A nanobody against a Nitrosopumilus cyclin family protein

The starting design is a nanobody of 122 residues that sits with its CDR2 and CDR3 loops against a cyclin family protein from Nitrosopumilus sp. All the structures here are computed, and every effect on binding is a prediction rather than a measurement.

The target, possibly one domain of the full protein: MDSSLLNYYGRLREGLALSDLTMNHAILIHEKVLNSKFRNGFDPFVLASSCVYIASRYRDTPRTLKQVSTIGGIPRKDIARCYRLLRKNSIEIGIVLPDSYNSDPDLKDWR

The starting nanobody: QVQLQESGGGLVQAGGSLRLSCAASGRTFSIGAMGWFRQAPGKEREFVAAVFWSSGATYNADSVKGRFTISRDNAKNTVSLQMNSLKPEDTAVYYCAAADSSIIFEEDFDYWGQGTQVTVSS

Here is the predicted structure of the unmutated complex.
Amino acid sequence: MDSSLLNYYGRLREGLALSDLTMNHAILIHEKVLNSKFRNGFDPFVLASSCVYIASRYRDTPRTLKQVSTIGGIPRKDIARCYRLLRKNSIEIGIVLPDSYNSDPDLKDWR
Amino acid sequence: QVQLQESGGGLVQAGGSLRLSCAASGRTFSIGAMGWFRQAPGKEREFVAAVFWSSGATYNADSVKGRFTISRDNAKNTVSLQMNSLKPEDTAVYYCAAADSSIIFEEDFDYWGQGTQVTVSS
Repeated sequence: MDSSLLNYYGRLREGLALSDLTMNHAILIHEKVLNSKFRNGFDPFVLASSCVYIASRYRDTPRTLKQVSTIGGIPRKDIARCYRLLRKNSIEIGIVLPDSYNSDPDLKDWR
Repeated sequence: QVQLQESGGGLVQAGGSLRLSCAASGRTFSIGAMGWFRQAPGKEREFVAAVFWSSGATYNADSVKGRFTISRDNAKNTVSLQMNSLKPEDTAVYYCAAADSSIIFEEDFDYWGQGTQVTVSS
């Protein structure tokens, strides 16, 4: 992971007040994507924002797309699209995503 | 609406160099990626190179890695493709493309230029 991406993860950690557990989980998801056929398919900062979003949603105080977007400077639509593509391809990538439809108002415009 | 204008195409001898440029206009609301595709006669259009807007990361197709360099002028919404060590098989129409999304692994580009001809003679 290069220094630009490490600094970006640091920005997300500080701005969203994320635990080491959440950060380590986000980085693990990121590494799994980089070990898949999708390794070149995402802007690294968009992917980082999506990984942090995913990891935070396994916690008692999950972050919304709006919260991640505000801190990371990535439009919500780009984070949401990346999340949907990771969900669509989760088996091939080897990741398990939470049921975000029940707890994130930014994703509740369907069902 | 985004409009893309390519320039810099032409005829060049094998081993030579050429620099393509693409200027985007009307793009004020989206940040995603810009890139280059090419289509040789009788072949499908293929990816050449792209740059992501948020991170500045670049990607090249394996066939051009080490020979072509994509770069971006952040202030002007312009991308360039420096093409070195050109081969006859690089002969194609080169298209500038732009995507609303930062995701390109499915060639999900929304806007396309008219293309510029590059011909590499042996």

Numbering runs sequentially along each chain and follows no antibody scheme. The site combines a target loop, F38 to D43, with helical residues including P44, F45, R81 and L85. In the binder's CDR2, F52 lies against the loop, while S54 and S55 hydrogen-bond to target D43. In CDR3, S102 and I104 pair backbone to backbone with target D43 and G41, and I103 and F105 cover a largely hydrophobic patch. This design is our first lead, and each variant makes one change to the current lead.

We begin with D108Y in CDR3, which is predicted to be strongly deleterious. The aspartate rests against target R81 and forms a salt bridge with it, whereas the tyrosine variant cannot be placed on the target with confidence. Losing that charge pair may be what unsettles this design.

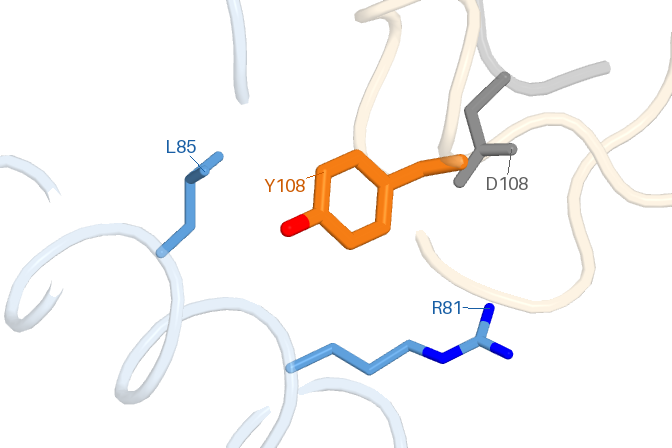
D108Y near target R81 and L85, with the old side chain in gray, the new one in orange and target residues in blue. Dashes in these pictures mark polar contacts in a single prediction; the text counts only contacts that most of the models share.

With I103S, also in CDR3, the modelled interface deteriorates sharply. The isoleucine nestles among target F42, R81, C82 and L85, and with serine no reliable binding arrangement emerges. A small polar side chain probably leaves this greasy hollow unfilled.

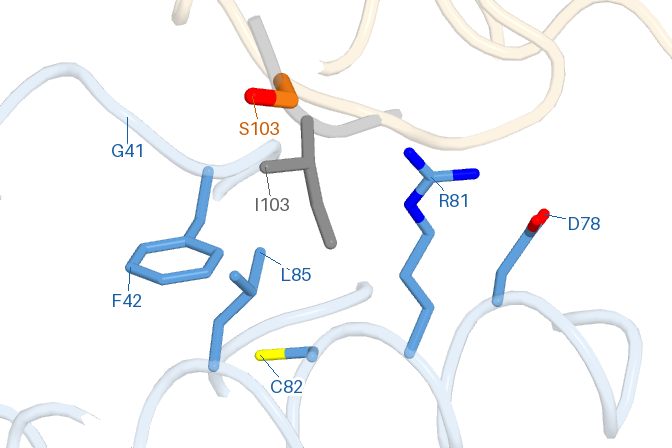
I103S among target G41, F42, D78, R81, C82 and L85.

In CDR2, F52Y is predicted to be roughly neutral. The ring still lies on target F42 and D43, and the tyrosine adds contact with P44 and hydrogen bonds to the backbone of N40 and F42. Elsewhere, target R81 loses its salt bridge with binder D108 and its packing with binder S101. Gains and losses may cancel, and we keep phenylalanine.

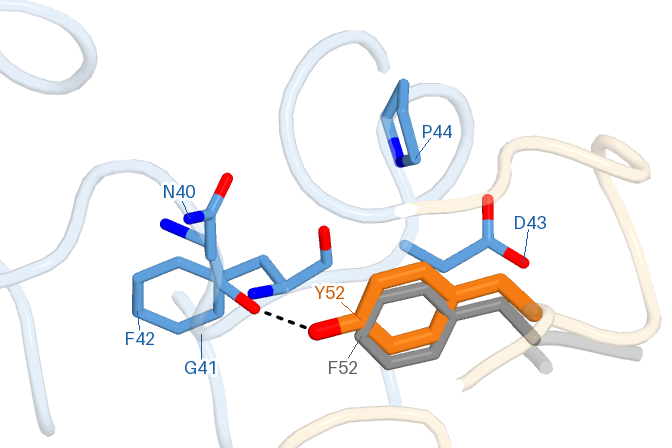
F52Y beside target N40, G41, F42, D43 and P44.

Next comes Y59R in CDR2, and the modelled interface improves greatly. Tyrosine only leans on target N40. Arginine keeps that contact and also hydrogen-bonds to the backbone of N40 and F42. Its long reach and guanidinium donors seem well suited to the carbonyls of this loop. The variant becomes the current lead.

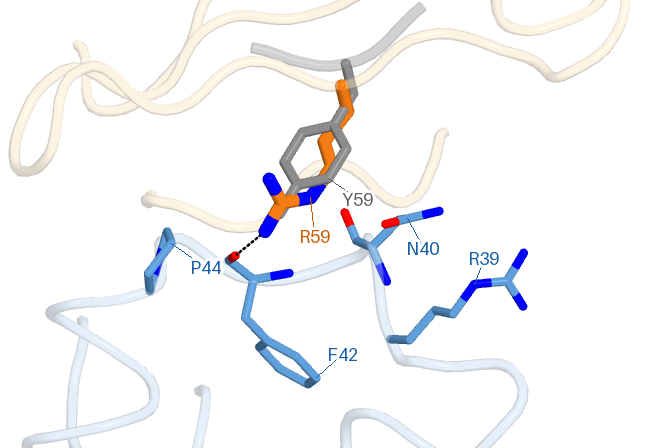
Y59R with target R39, N40, F42 and P44.

F105P in CDR3 is predicted to be deleterious. Phenylalanine spreads over target F38, G41, F42 and L85, but proline only grazes F38 and G41, and binder R59 loses its bond to the F42 backbone. Proline is probably too small to cover the patch, and its rigidity may also reshape the binder loop.

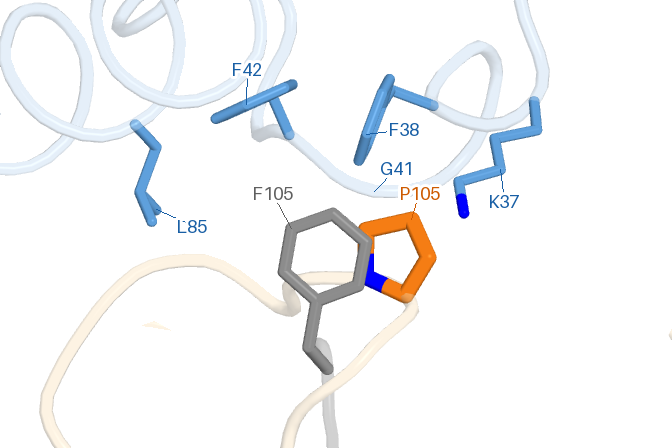
F105P with target K37, F38, G41, F42 and L85.

We return to D108Y, now with R59 present, and the change is predicted to be beneficial. In the current lead the aspartate only brushes target R81, so there is no salt bridge to give up. Tyrosine settles on the hydrophobic target L85, and binder S55 gains contact with target P44. The same change can evidently cost or pay depending on what the old residue is doing. Y108 joins R59 in the lead.

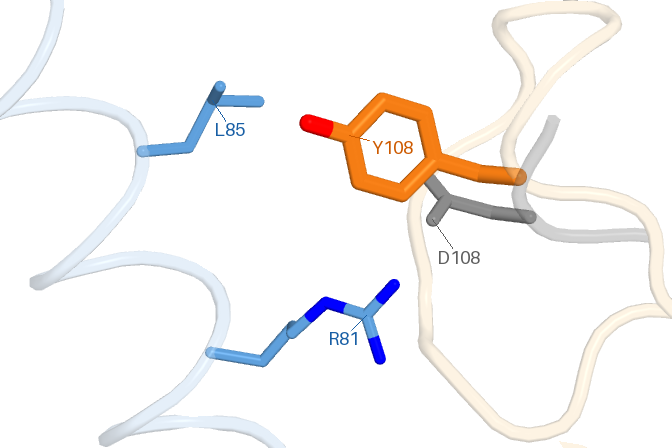
D108Y beside target R81 and L85.

Over in CDR1, G32Q leaves the modelled interface essentially unchanged. Glycine has no consistent contact with the target, and glutamine just skims target P75 and D78. So glancing a touch apparently adds little, and glycine stays.

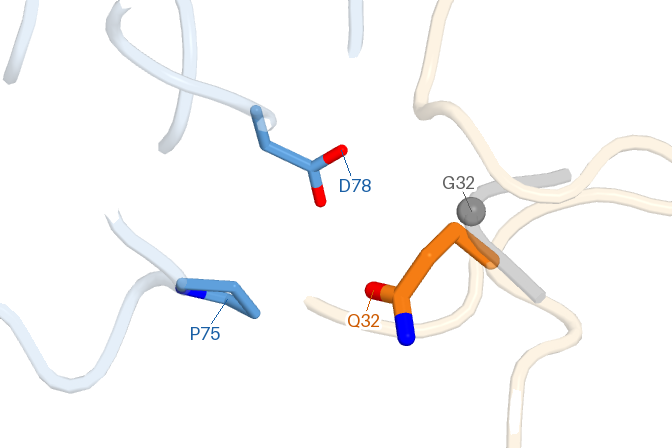
G32Q near target P75 and D78.

The CDR3 change S101T is predicted to be highly deleterious. Serine and threonine both rest against target R81, so the contacts do not explain the result. Threonine's branching might restrict the shape of the loop, but that is conjecture.

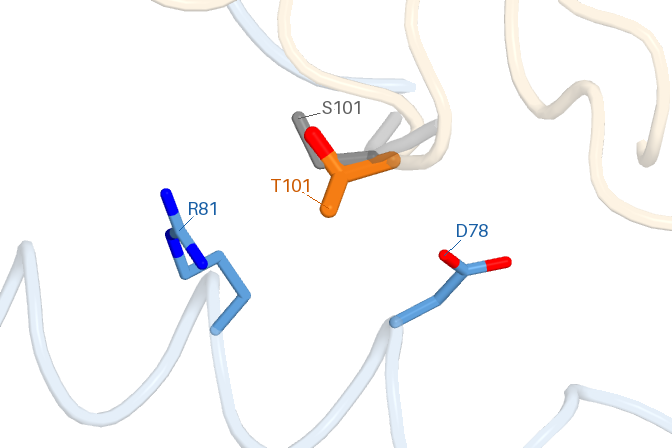
S101T with target D78 and R81.

When we make S55A in CDR2, the modelled interface deteriorates severely. Alanine preserves the backbone hydrogen bond to target D43 and the packing on P44 and F45, but it has no hydroxyl for the side-chain bond to D43. Binder F52 also slips off target P44. The likely lesson is that this hydroxyl helps anchor CDR2 on the aspartate.

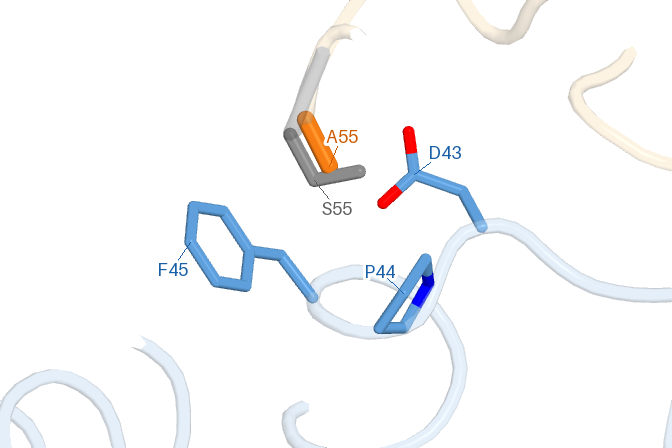
S55A beside target D43, P44 and F45.

For S102L in CDR3, the predicted effect is strongly deleterious. Serine pairs its backbone with target D43, touches V46 and hydrogen-bonds to D78. Leucine keeps the first two interactions, presses against D78 and bonds to it through the backbone instead. Binder F105 gains contact with target F42, but binder F52 loses target P44 and binder S54 loses its bond to D43. The extra bulk may push CDR2 out of place.

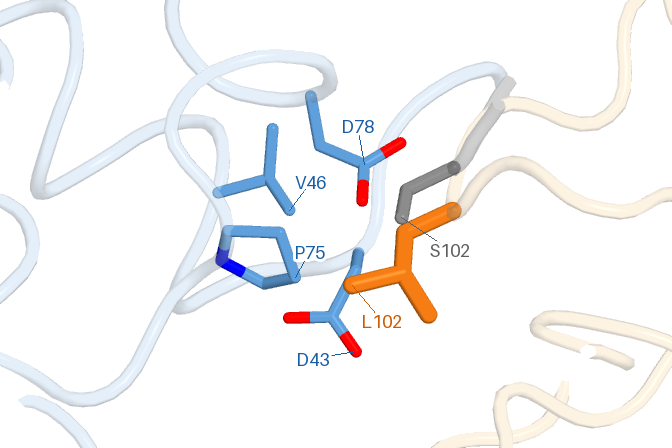
S102L with target D43, V46, P75 and D78.

At the same position, S102G is predicted to be beneficial. Glycine retains only the backbone pairing with target D43, giving up V46 and D78. Binder S55 and S101 also lose their packing on target P44 and R81, respectively. The contacts alone do not account for the gain, though glycine may let the backbone settle more comfortably in a tight spot. The current lead now carries R59, G102 and Y108.

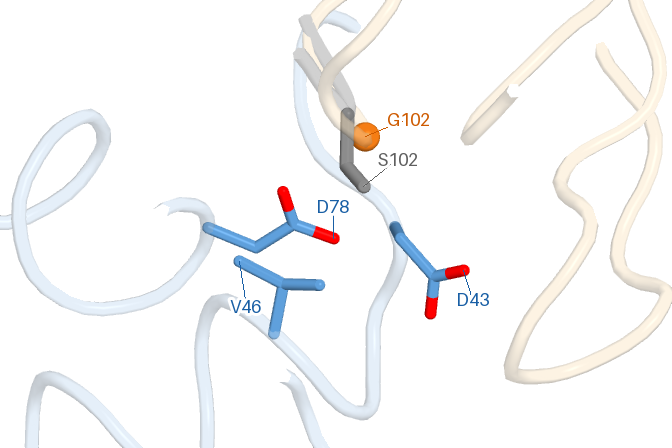
S102G with target D43, V46 and D78.

Following this with G102N, we see the modelled interface deteriorate steeply. Asparagine keeps the backbone pairing, packs against target D43 and V46, and hydrogen-bonds to D78. Binder S55 regains target P44, and binder R59 regains the F42 backbone. However, the backbone hydrogen bonds that binder S30 and D100 make to target K77 in the lead both disappear. Like leucine, asparagine seems to buy local contacts by disturbing the fit elsewhere.

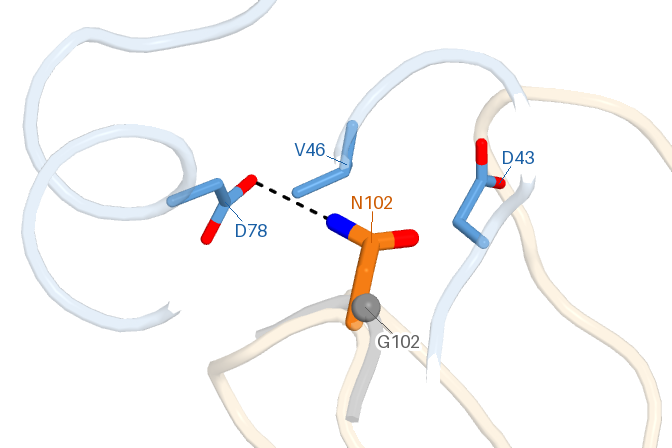
G102N with target D43, V46 and D78.

Back in CDR2, F52I is predicted to be severely deleterious. Phenylalanine lies across target F42, D43 and P44, while the isoleucine variant has no dependable placement. Being hydrophobic is apparently not enough, and a flat ring may fit this surface in a way a branched chain cannot.

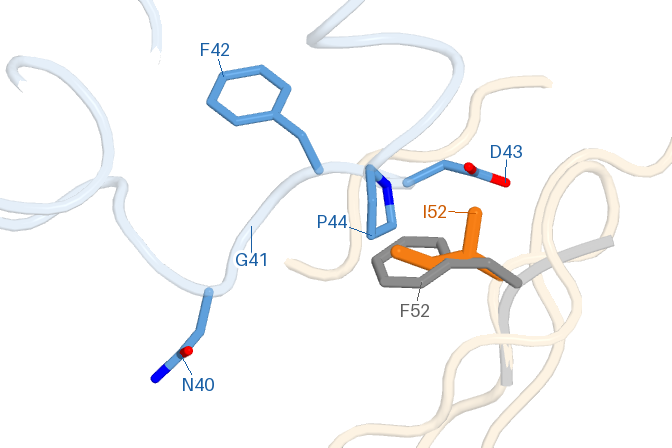
F52I, laid onto the earlier design's pose, with target N40, G41, F42, D43 and P44.

R59K keeps the positive charge in CDR2, and the modelled interface deteriorates greatly. Lysine still touches and hydrogen-bonds to target N40, but the bond to its backbone is gone. Binder F105 picks up target F42, while binder S30 loses target K77 and binder I103 loses target L85. Together with the original tyrosine, this suggests that arginine's hold on the backbone matters more than charge alone.

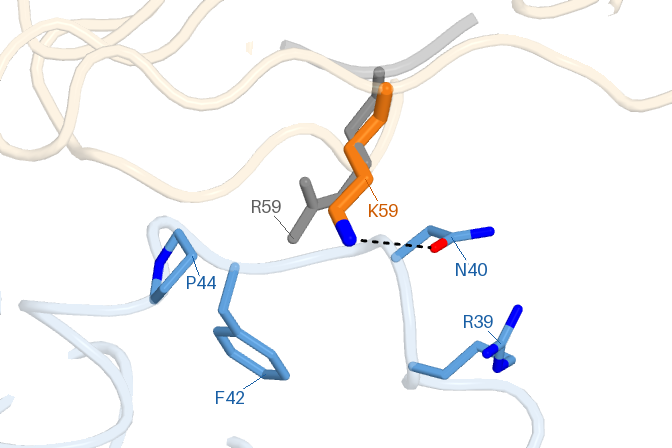
R59K with target R39, N40, F42 and P44.

Another CDR3 change, S101Q, is predicted to be deleterious. In this lead serine scarcely meets target D78 and R81, whereas glutamine packs on both. Binder G102 gains a backbone bond to D78, and binder F105 trades target L85 for F42, but binder S30 and D100 both let go of target K77. Taken with threonine, this hints that the loop sits best with a small residue here.

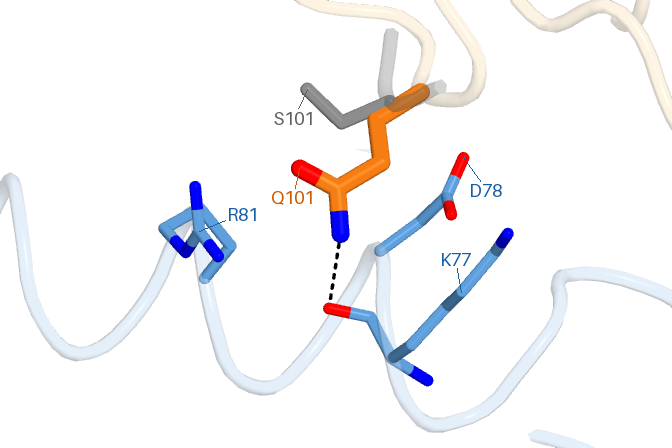
S101Q with target K77, D78 and R81.

We revisit F52Y in the current lead, where it is predicted to be strongly deleterious. Phenylalanine covers target F42, D43 and P44, and the tyrosine variant yields no trustworthy complex. When it was neutral, tyrosine bonded to the N40 backbone, which binder R59 now engages, so the two may compete. Positions 102 and 108 have changed too, however, and the cause is not isolated.

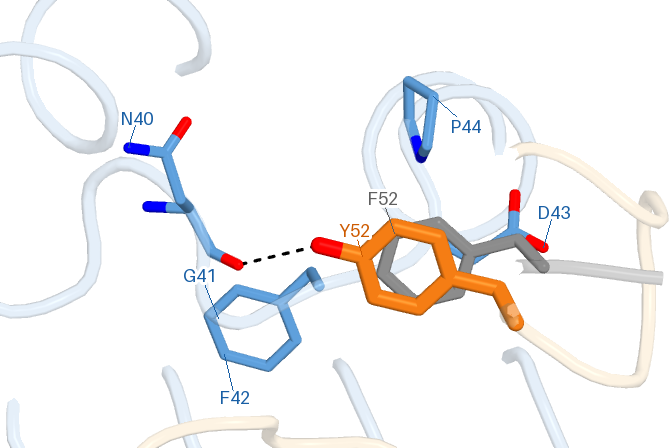
F52Y with target N40, G41, F42, D43 and P44.

The best design overall carries Y59R, S102G and D108Y. Its interface is modelled with confidence and is predicted to be much better than that of the starting design.

Its sequence: QVQLQESGGGLVQAGGSLRLSCAASGRTFSIGAMGWFRQAPGKEREFVAAVFWSSGATRNADSVKGRFTISRDNAKNTVSLQMNSLKPEDTAVYYCAAADSGIIFEEYFDYWGQGTQVTVSS

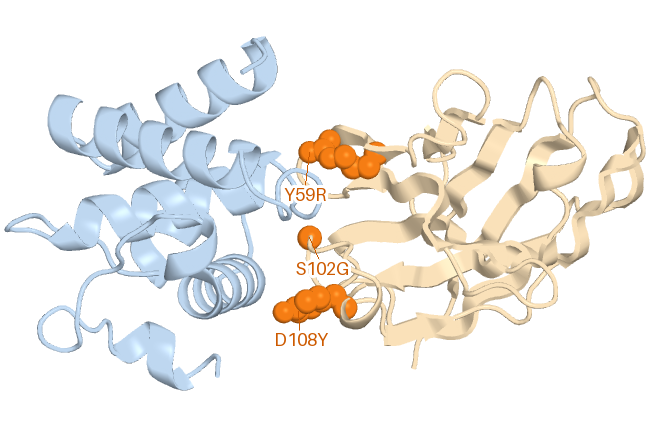
The whole final complex, with the target in pale blue, the binder in pale orange and the side chains that differ from the start as orange spheres.

So what does this target want from a binder? The predictions favor a close grip on its loop from N40 to D43. On the binder, that means arginine at 59 to reach the N40 backbone, a serine hydroxyl at 55 for D43, and phenylalanine at 52 across F42, D43 and P44. The backbones of binder S54, G102 and I104 complete the grip, while S30 and D100 hold target K77.

They also favor hydrophobic cover for the patch around target F38, F42 and L85, supplied by isoleucine at 103, phenylalanine at 105 and, once R59 is present and the salt bridge to target R81 has faded, tyrosine at 108. Between these regions, small residues fare best, with serine at 101 and glycine at 102.

The predictions argue against adding bulk at those two positions, even when it brings new contacts, and against shrinking the side chains at 103 and 105. They also warn against trusting near look-alikes, such as lysine at 59, alanine at 55, or tyrosine at 52 in the final design.